# Editing a minibinder against a TetR family regulator

The target is a TetR family transcriptional regulator C-terminal domain-containing protein from Paraburkholderia.

Target sequence: MEVVSDYLQRFKVALDQITNRHKDAPSRLRAYAELFSLGSKDEMFPLCTALAAELGALPERMRTQTVQFFNIHLAWLEKILDIGSDKNELELTSTPEEAAITLLSALEGGAVVGWALSKPEIVPIGFHAIVKLWSQAE

Starting binder: MSEEERKALQEAHDIFQDMFRLIDEAVEKEDDPDNLRRLARARRVVSLFYERRIRRIKREFNQ

Every structure and every effect on binding described here comes from computation, not experiment.

## Arginine 56 to histidine

The starting binder, our first parent, has no reliable placement on the target. Does editing Arg56, in its second helix, strengthen, weaken or preserve binding?

Preserves it, by this estimate. His56 hydrogen-bonds to target Glu43 without evident benefit, so the parent stays.

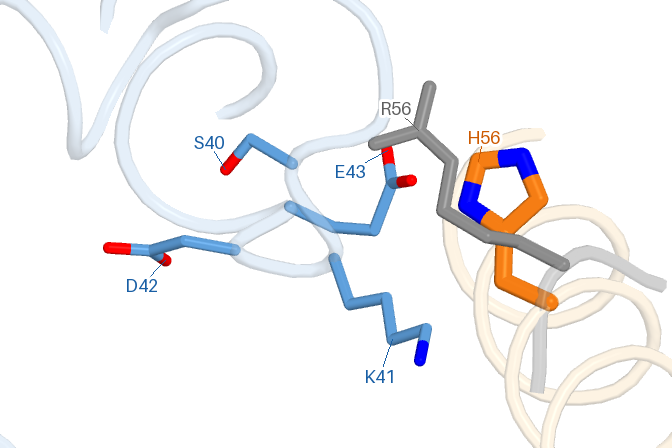
Arginine 56 to histidine, with the old side chain gray, the new one orange, and target Ser40 to Glu43 blue. Throughout, dashed lines are the polar contacts of just the one model drawn; a bond that most other predictions lack is treated as absent in the text.

## Leucine 22 to glutamate

Leu22 sits in the binder's first helix, its contacts uncertain. What is the expected outcome of this edit?

Probably improved binding, and this mutant becomes the parent. Glu22 lies against target Met1, Pro59, Arg61 and Met62, where its negative charge may complement the arginine.

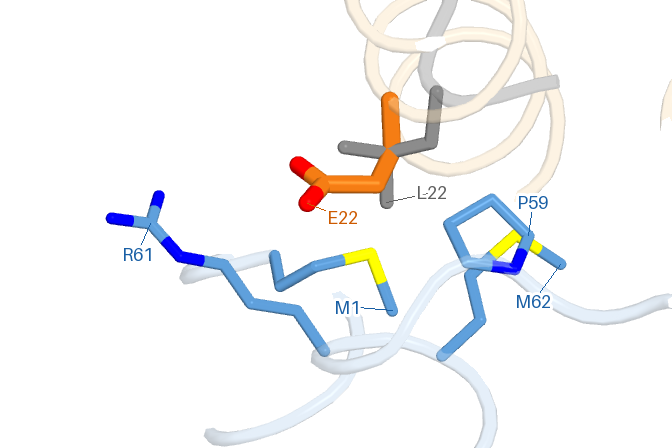
Leucine 22 to glutamate, with target Met1, Pro59, Arg61 and Met62.

## Aspartate 18 to tyrosine, leucine 39 to alanine

First-helix Asp18 hydrogen-bonds to the target backbone from Met1 to Val4, and second-helix Leu39 touches target Pro59. Is the predicted effect on affinity positive, negative or null?

Negative. The mutant no longer docks convincingly. Tyrosine may fit poorly where a small carboxylate held the backbone, though either edit could be responsible.

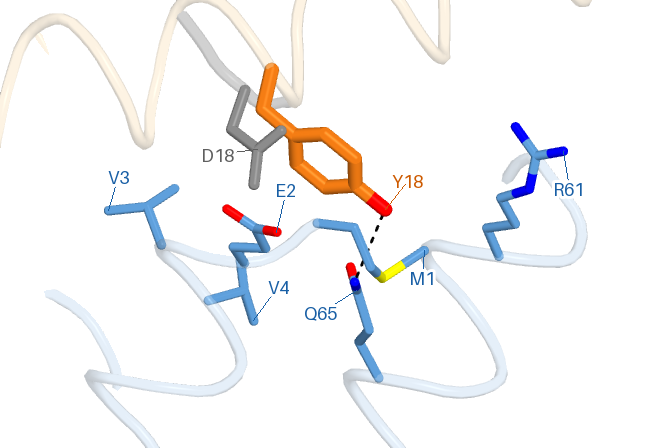
Aspartate 18 to tyrosine, with target Met1 to Val4, Arg61 and Gln65.

## Aspartate 18 to glutamate, glutamate 22 to leucine

Binder Asp18 holds the target's first residues, while Glu22 meets the patch around target Arg61. Does this pair damage binding?

It does; predicted binding suffers, and the placement becomes uncertain. Undoing the helpful edit at position 22 is the likelier cause.

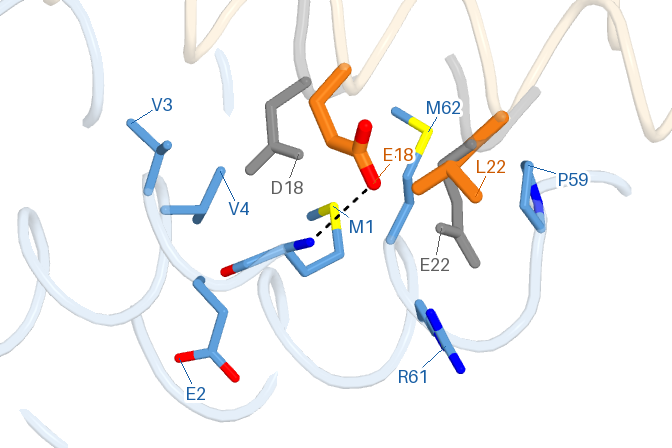
Aspartate 18 to glutamate and glutamate 22 to leucine, with target Met1 to Val4 and Arg61.

## Alanine 26 to aspartate, phenylalanine 49 to tyrosine

First-helix Ala26 touches target Pro59, and second-helix Phe49 rests on target Pro46, Leu47, Ala50 and Trp115. Do these edits cost us anything?

Yes, modelled binding drops. Asp26 still meets target Pro59, but Tyr49 loses target Trp115. Both edits bring polar groups to nonpolar surfaces, which may be unfavorable.

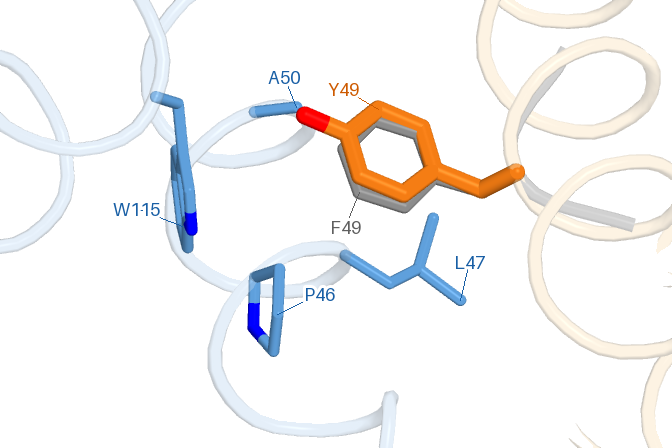
Phenylalanine 49 to tyrosine, with target Pro46, Leu47, Ala50 and Trp115.

## Glutamate 11 to tyrosine, valine 45 to alanine

First-helix Glu11 has no lasting partner, and second-helix Val45 touches target Leu51. Does this pair strengthen, weaken or preserve binding?

Strengthens, by this estimate, and both edits are kept. Tyr11 lies against target Val3 and Arg10 and hydrogen-bonds to Asp6, while Ala45 grazes target Leu47 and Ala50. The second helix gains contacts with target Glu54 and Ala57, perhaps because the smaller side chain lets it settle.

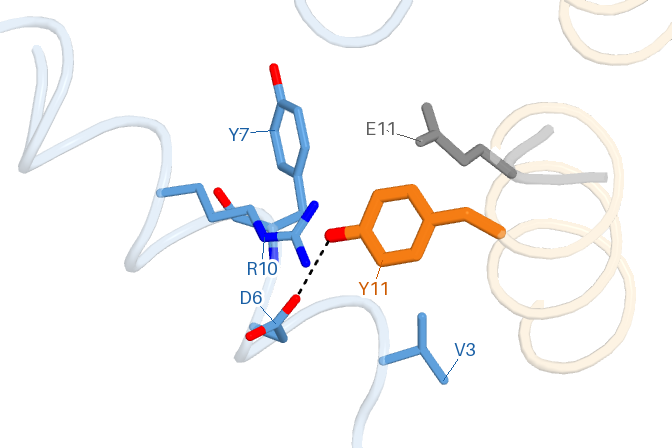
Glutamate 11 to tyrosine, with target Val3, Asp6, Tyr7 and Arg10.

## Tyrosine 11 to glutamate

Binder Tyr11 contacts target Val3, Asp6 and Arg10. What is the expected outcome of reverting it alone?

Probably unchanged binding. Glu11 forms a salt bridge with target Arg10, which may compensate for the ring. This suggests that Ala45 supplies much of the preceding gain. The parent keeps Tyr11.

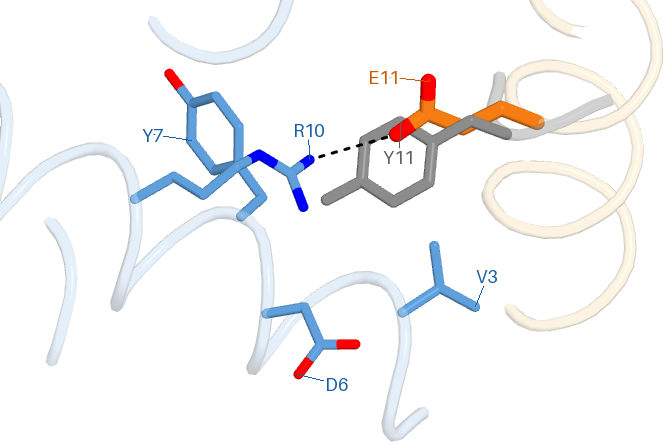
Tyrosine 11 to glutamate, with target Val3, Asp6, Tyr7 and Arg10.

## Alanine 42 to isoleucine, arginine 56 to glutamate

On the binder's second helix, Ala42 touches target Glu54, while Arg56 meets target Lys41 and forms a salt bridge with Glu43. Is the computed effect on affinity positive, negative or null?

Negative. Ile42 adds target Ala57 and Leu58, but binder Asn35, Arg38 and Leu39 lose contacts there. Glu56 only brushes target Leu38. Crowding, repulsion from target Glu43, or both could explain the decline.

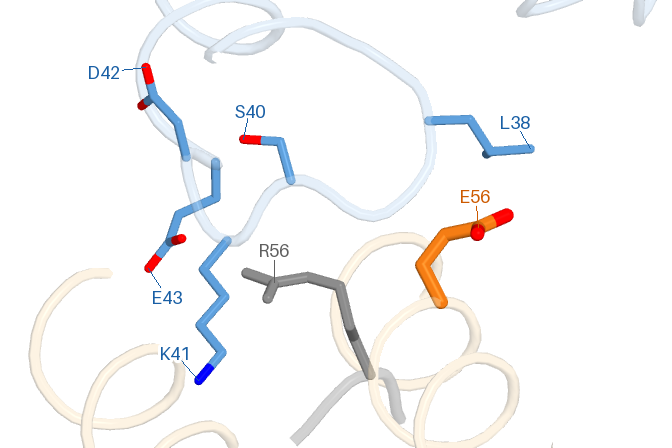
Arginine 56 to glutamate, with target Leu38, Lys41 and Glu43.

## Arginine 56 to histidine

Binder Arg56 still engages target Lys41 and Glu43. Does histidine damage binding in this parent?

It doesn't; predicted binding is stable. His56 keeps the contact with target Lys41, so the lost salt bridge seems dispensable. The parent is unchanged.

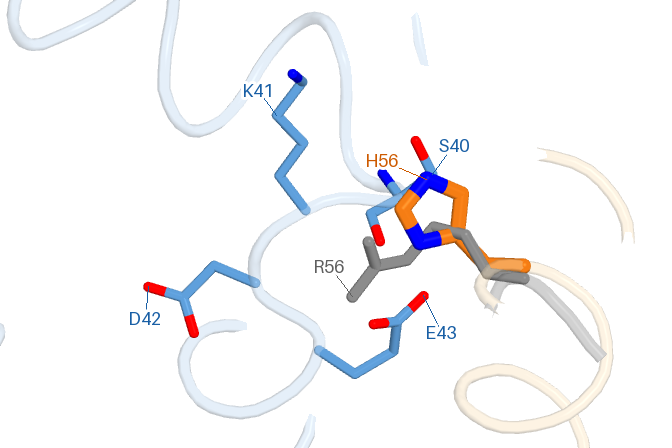
Arginine 56 to histidine, with target Ser40 to Glu43.

## Aspartate 18 to glutamate

Binder Asp18 now only grazes target Met1. Does lengthening it cost us anything?

No, the mutant gains predicted binding and becomes the parent. Glu18 hydrogen-bonds to the backbone of target Val3 and touches target Glu2 and Val4, while binder Ile15 gains target Tyr7. The extra reach apparently outweighs the nearby negative charge of target Glu2.

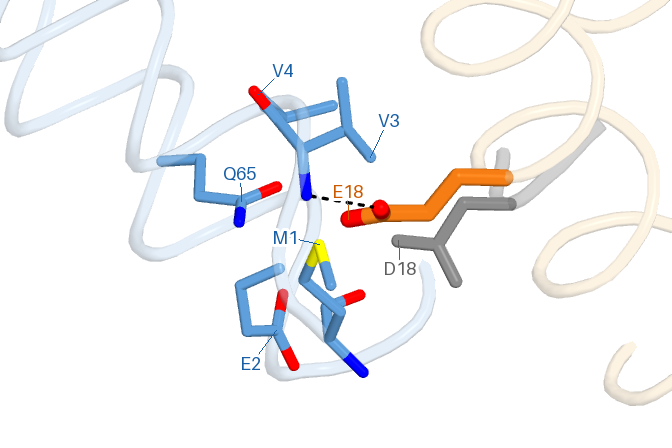
Aspartate 18 to glutamate, with target Met1 to Val4 and Gln65.

## Arginine 52 to leucine

Second-helix Arg52 skims target Glu43 and Trp115. Does leucine strengthen, weaken or preserve binding?

Preserves it, by this estimate. Leu52 hardly reaches target Glu43, suggesting a peripheral position, and the edit is not kept.

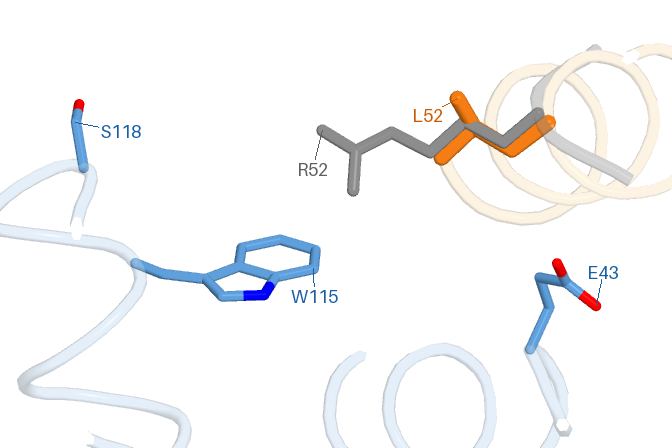
Arginine 52 to leucine, with target Glu43, Trp115 and Ser118.

## Phenylalanine 16 to lysine, isoleucine 23 to leucine, phenylalanine 49 to alanine

First-helix Phe16 and Ile23 touch target Leu47 and Met62, respectively. Binder Phe49 covers target Glu43, Pro46 and Leu47. What outcome should we expect?

Probably improved binding, and all three edits carry forward. Lys16 has no lasting contact, Leu23 adds target Pro59, and Ala49 retains only target Leu47. Binder Tyr11 and Glu18 gain contacts, so the first helix may seat better, but no single edit can be credited.

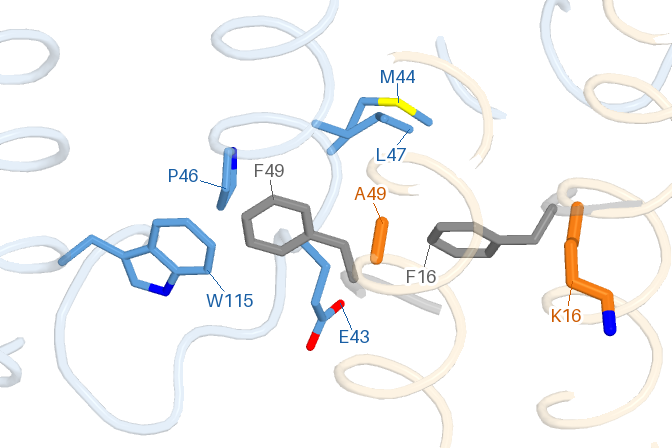
Phenylalanine 49 to alanine and phenylalanine 16 to lysine, with target Glu43, Pro46 and Leu47.

## Tyrosine 11 to glutamate

Besides contacting target Val3, Asp6 and Arg10, binder Tyr11 now rests against target Tyr7 and hydrogen-bonds to its backbone. Is this edit's predicted effect on affinity positive, negative or null?

Negative. Glu11 makes only the salt bridge with target Arg10, and binder Asp14 and Ile15 lose contacts. Tyrosine probably matters more in this parent than earlier because it is more fully engaged.

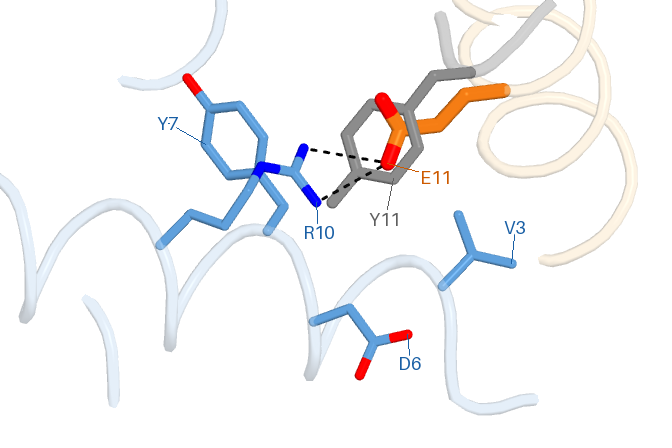
Tyrosine 11 to glutamate, with target Val3, Asp6, Tyr7 and Arg10.

## Arginine 59 to lysine

Arg59, late in the binder's second helix, has no consistent target contact. Does lysine damage binding?

It doesn't; computed binding is stable, presumably because Lys59 keeps the charge and also stays clear of the target. The parent stands.

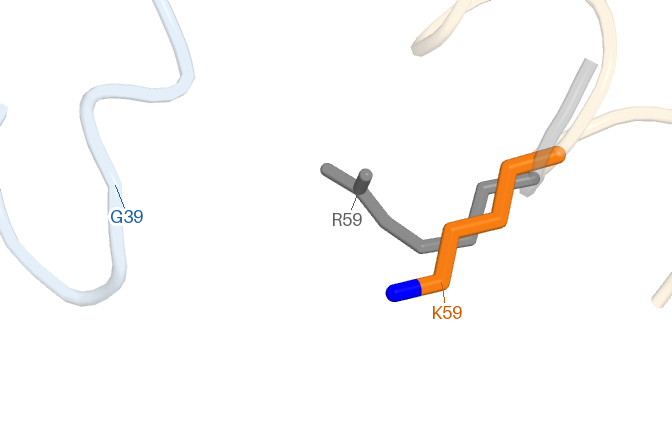
Arginine 59 to lysine, with target Gly39.

## Arginine 38 to glutamine

Second-helix Arg38 forms a salt bridge with target Glu54, touches target Ala57 and hydrogen-bonds to the backbone of target Ala53. Does glutamine cost us anything?

Yes, predicted binding weakens. Gln38 still touches target Ala57 and hydrogen-bonds to Glu54, but the salt bridge and backbone bond are gone, plausibly explaining the loss.

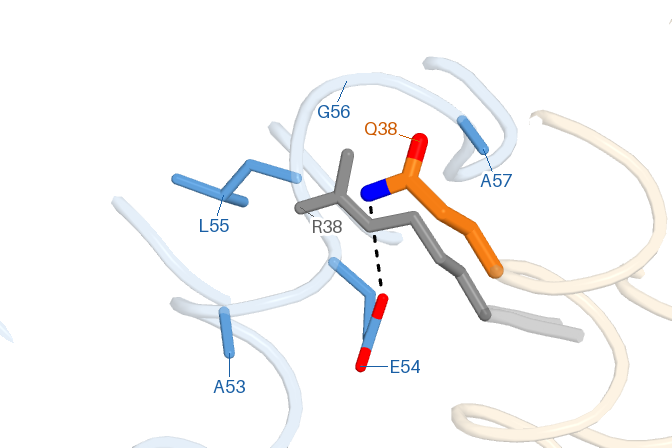
Arginine 38 to glutamine, with target Ala53 to Ala57.

## Histidine 13 to arginine, asparagine 35 to lysine, arginine 38 to glutamine

First-helix His13 has no regular partner, second-helix Asn35 touches target Ala57, and Arg38 pairs with target Glu54. Does this combination strengthen, weaken or preserve binding?

Preserves it, by this estimate, and the parent stays. Arg13 remains free, Lys35 touches target Ala57, and Gln38 again hydrogen-bonds to target Glu54. Added positive charge might offset losing Arg38, but the contacts don't explain the recovery.

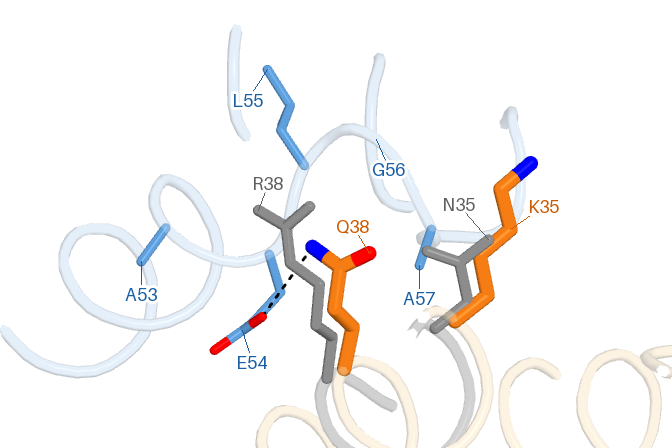
Arginine 38 to glutamine and asparagine 35 to lysine, with target Ala53 to Ala57.

## Isoleucine 15 to methionine, arginine 56 to serine

First-helix Ile15 lies against target Val3 and Tyr7, while binder Arg56 engages target Ser40, Lys41 and Glu43. What is the expected outcome?

Probably unchanged binding, and neither edit is kept. Met15 additionally reaches target Met44, while Ser56 retains only target Ser40. A gain and a loss may cancel, or both may matter little.

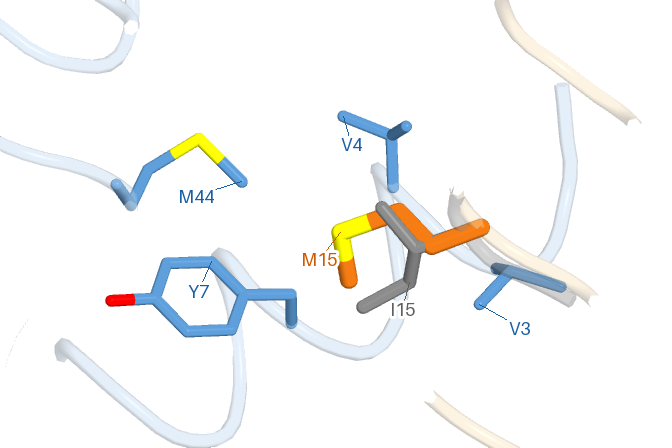
Isoleucine 15 to methionine, with target Val3, Val4, Tyr7 and Met44.

## The final design and what this target wants

The best design carries Tyr11, Lys16, Glu18, Glu22, Leu23, Ala45 and Ala49. It has a confidently modelled interface and is predicted to bind far better than the start.

Final binder: MSEEERKALQYAHDIKQEMFRELDEAVEKEDDPDNLRRLARARRAVSLAYERRIRRIKREFNQ

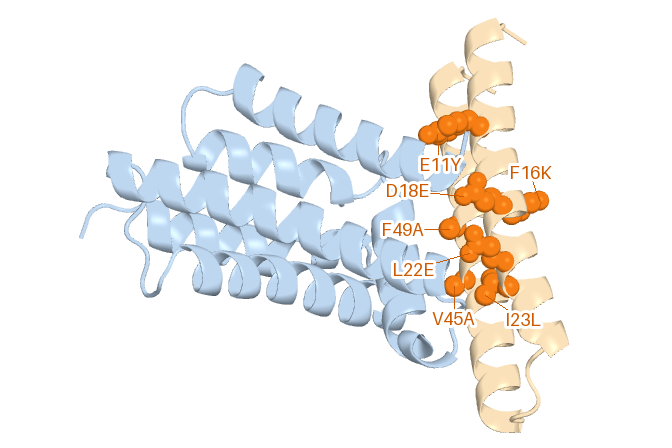
The final complex, with the target pale blue, the binder pale orange and the changed side chains as orange spheres.

On the binder's first helix, the predictions favor glutamates at 18 and 22. Both pair with target Arg61, and Glu18 also holds the backbone of target Val3 and Val4. Tyrosine is preferred at 11 once it engages target Tyr7. Nonpolar Ile15, Met19, Leu23 and Ala26 cover the target's hydrophobic surface, including Val3, Met44, Pro59 and Met62.

On the second helix, the predictions favor arginine at 38, facing target Glu54, and a small side chain at 45. Alanine suits 49, at least alongside Lys16 and Leu23. Binder Arg41, Arg53 and Glu60 form further, untested salt bridges, while positions 52, 56 and 59 tolerate some change.

The predictions argue against leucine at 22 and against glutamine at 38 on its own. They also disfavor Tyr18 with Ala39, Asp26 with Tyr49, and Ile42 with Glu56, although the blame within each pair is unresolved.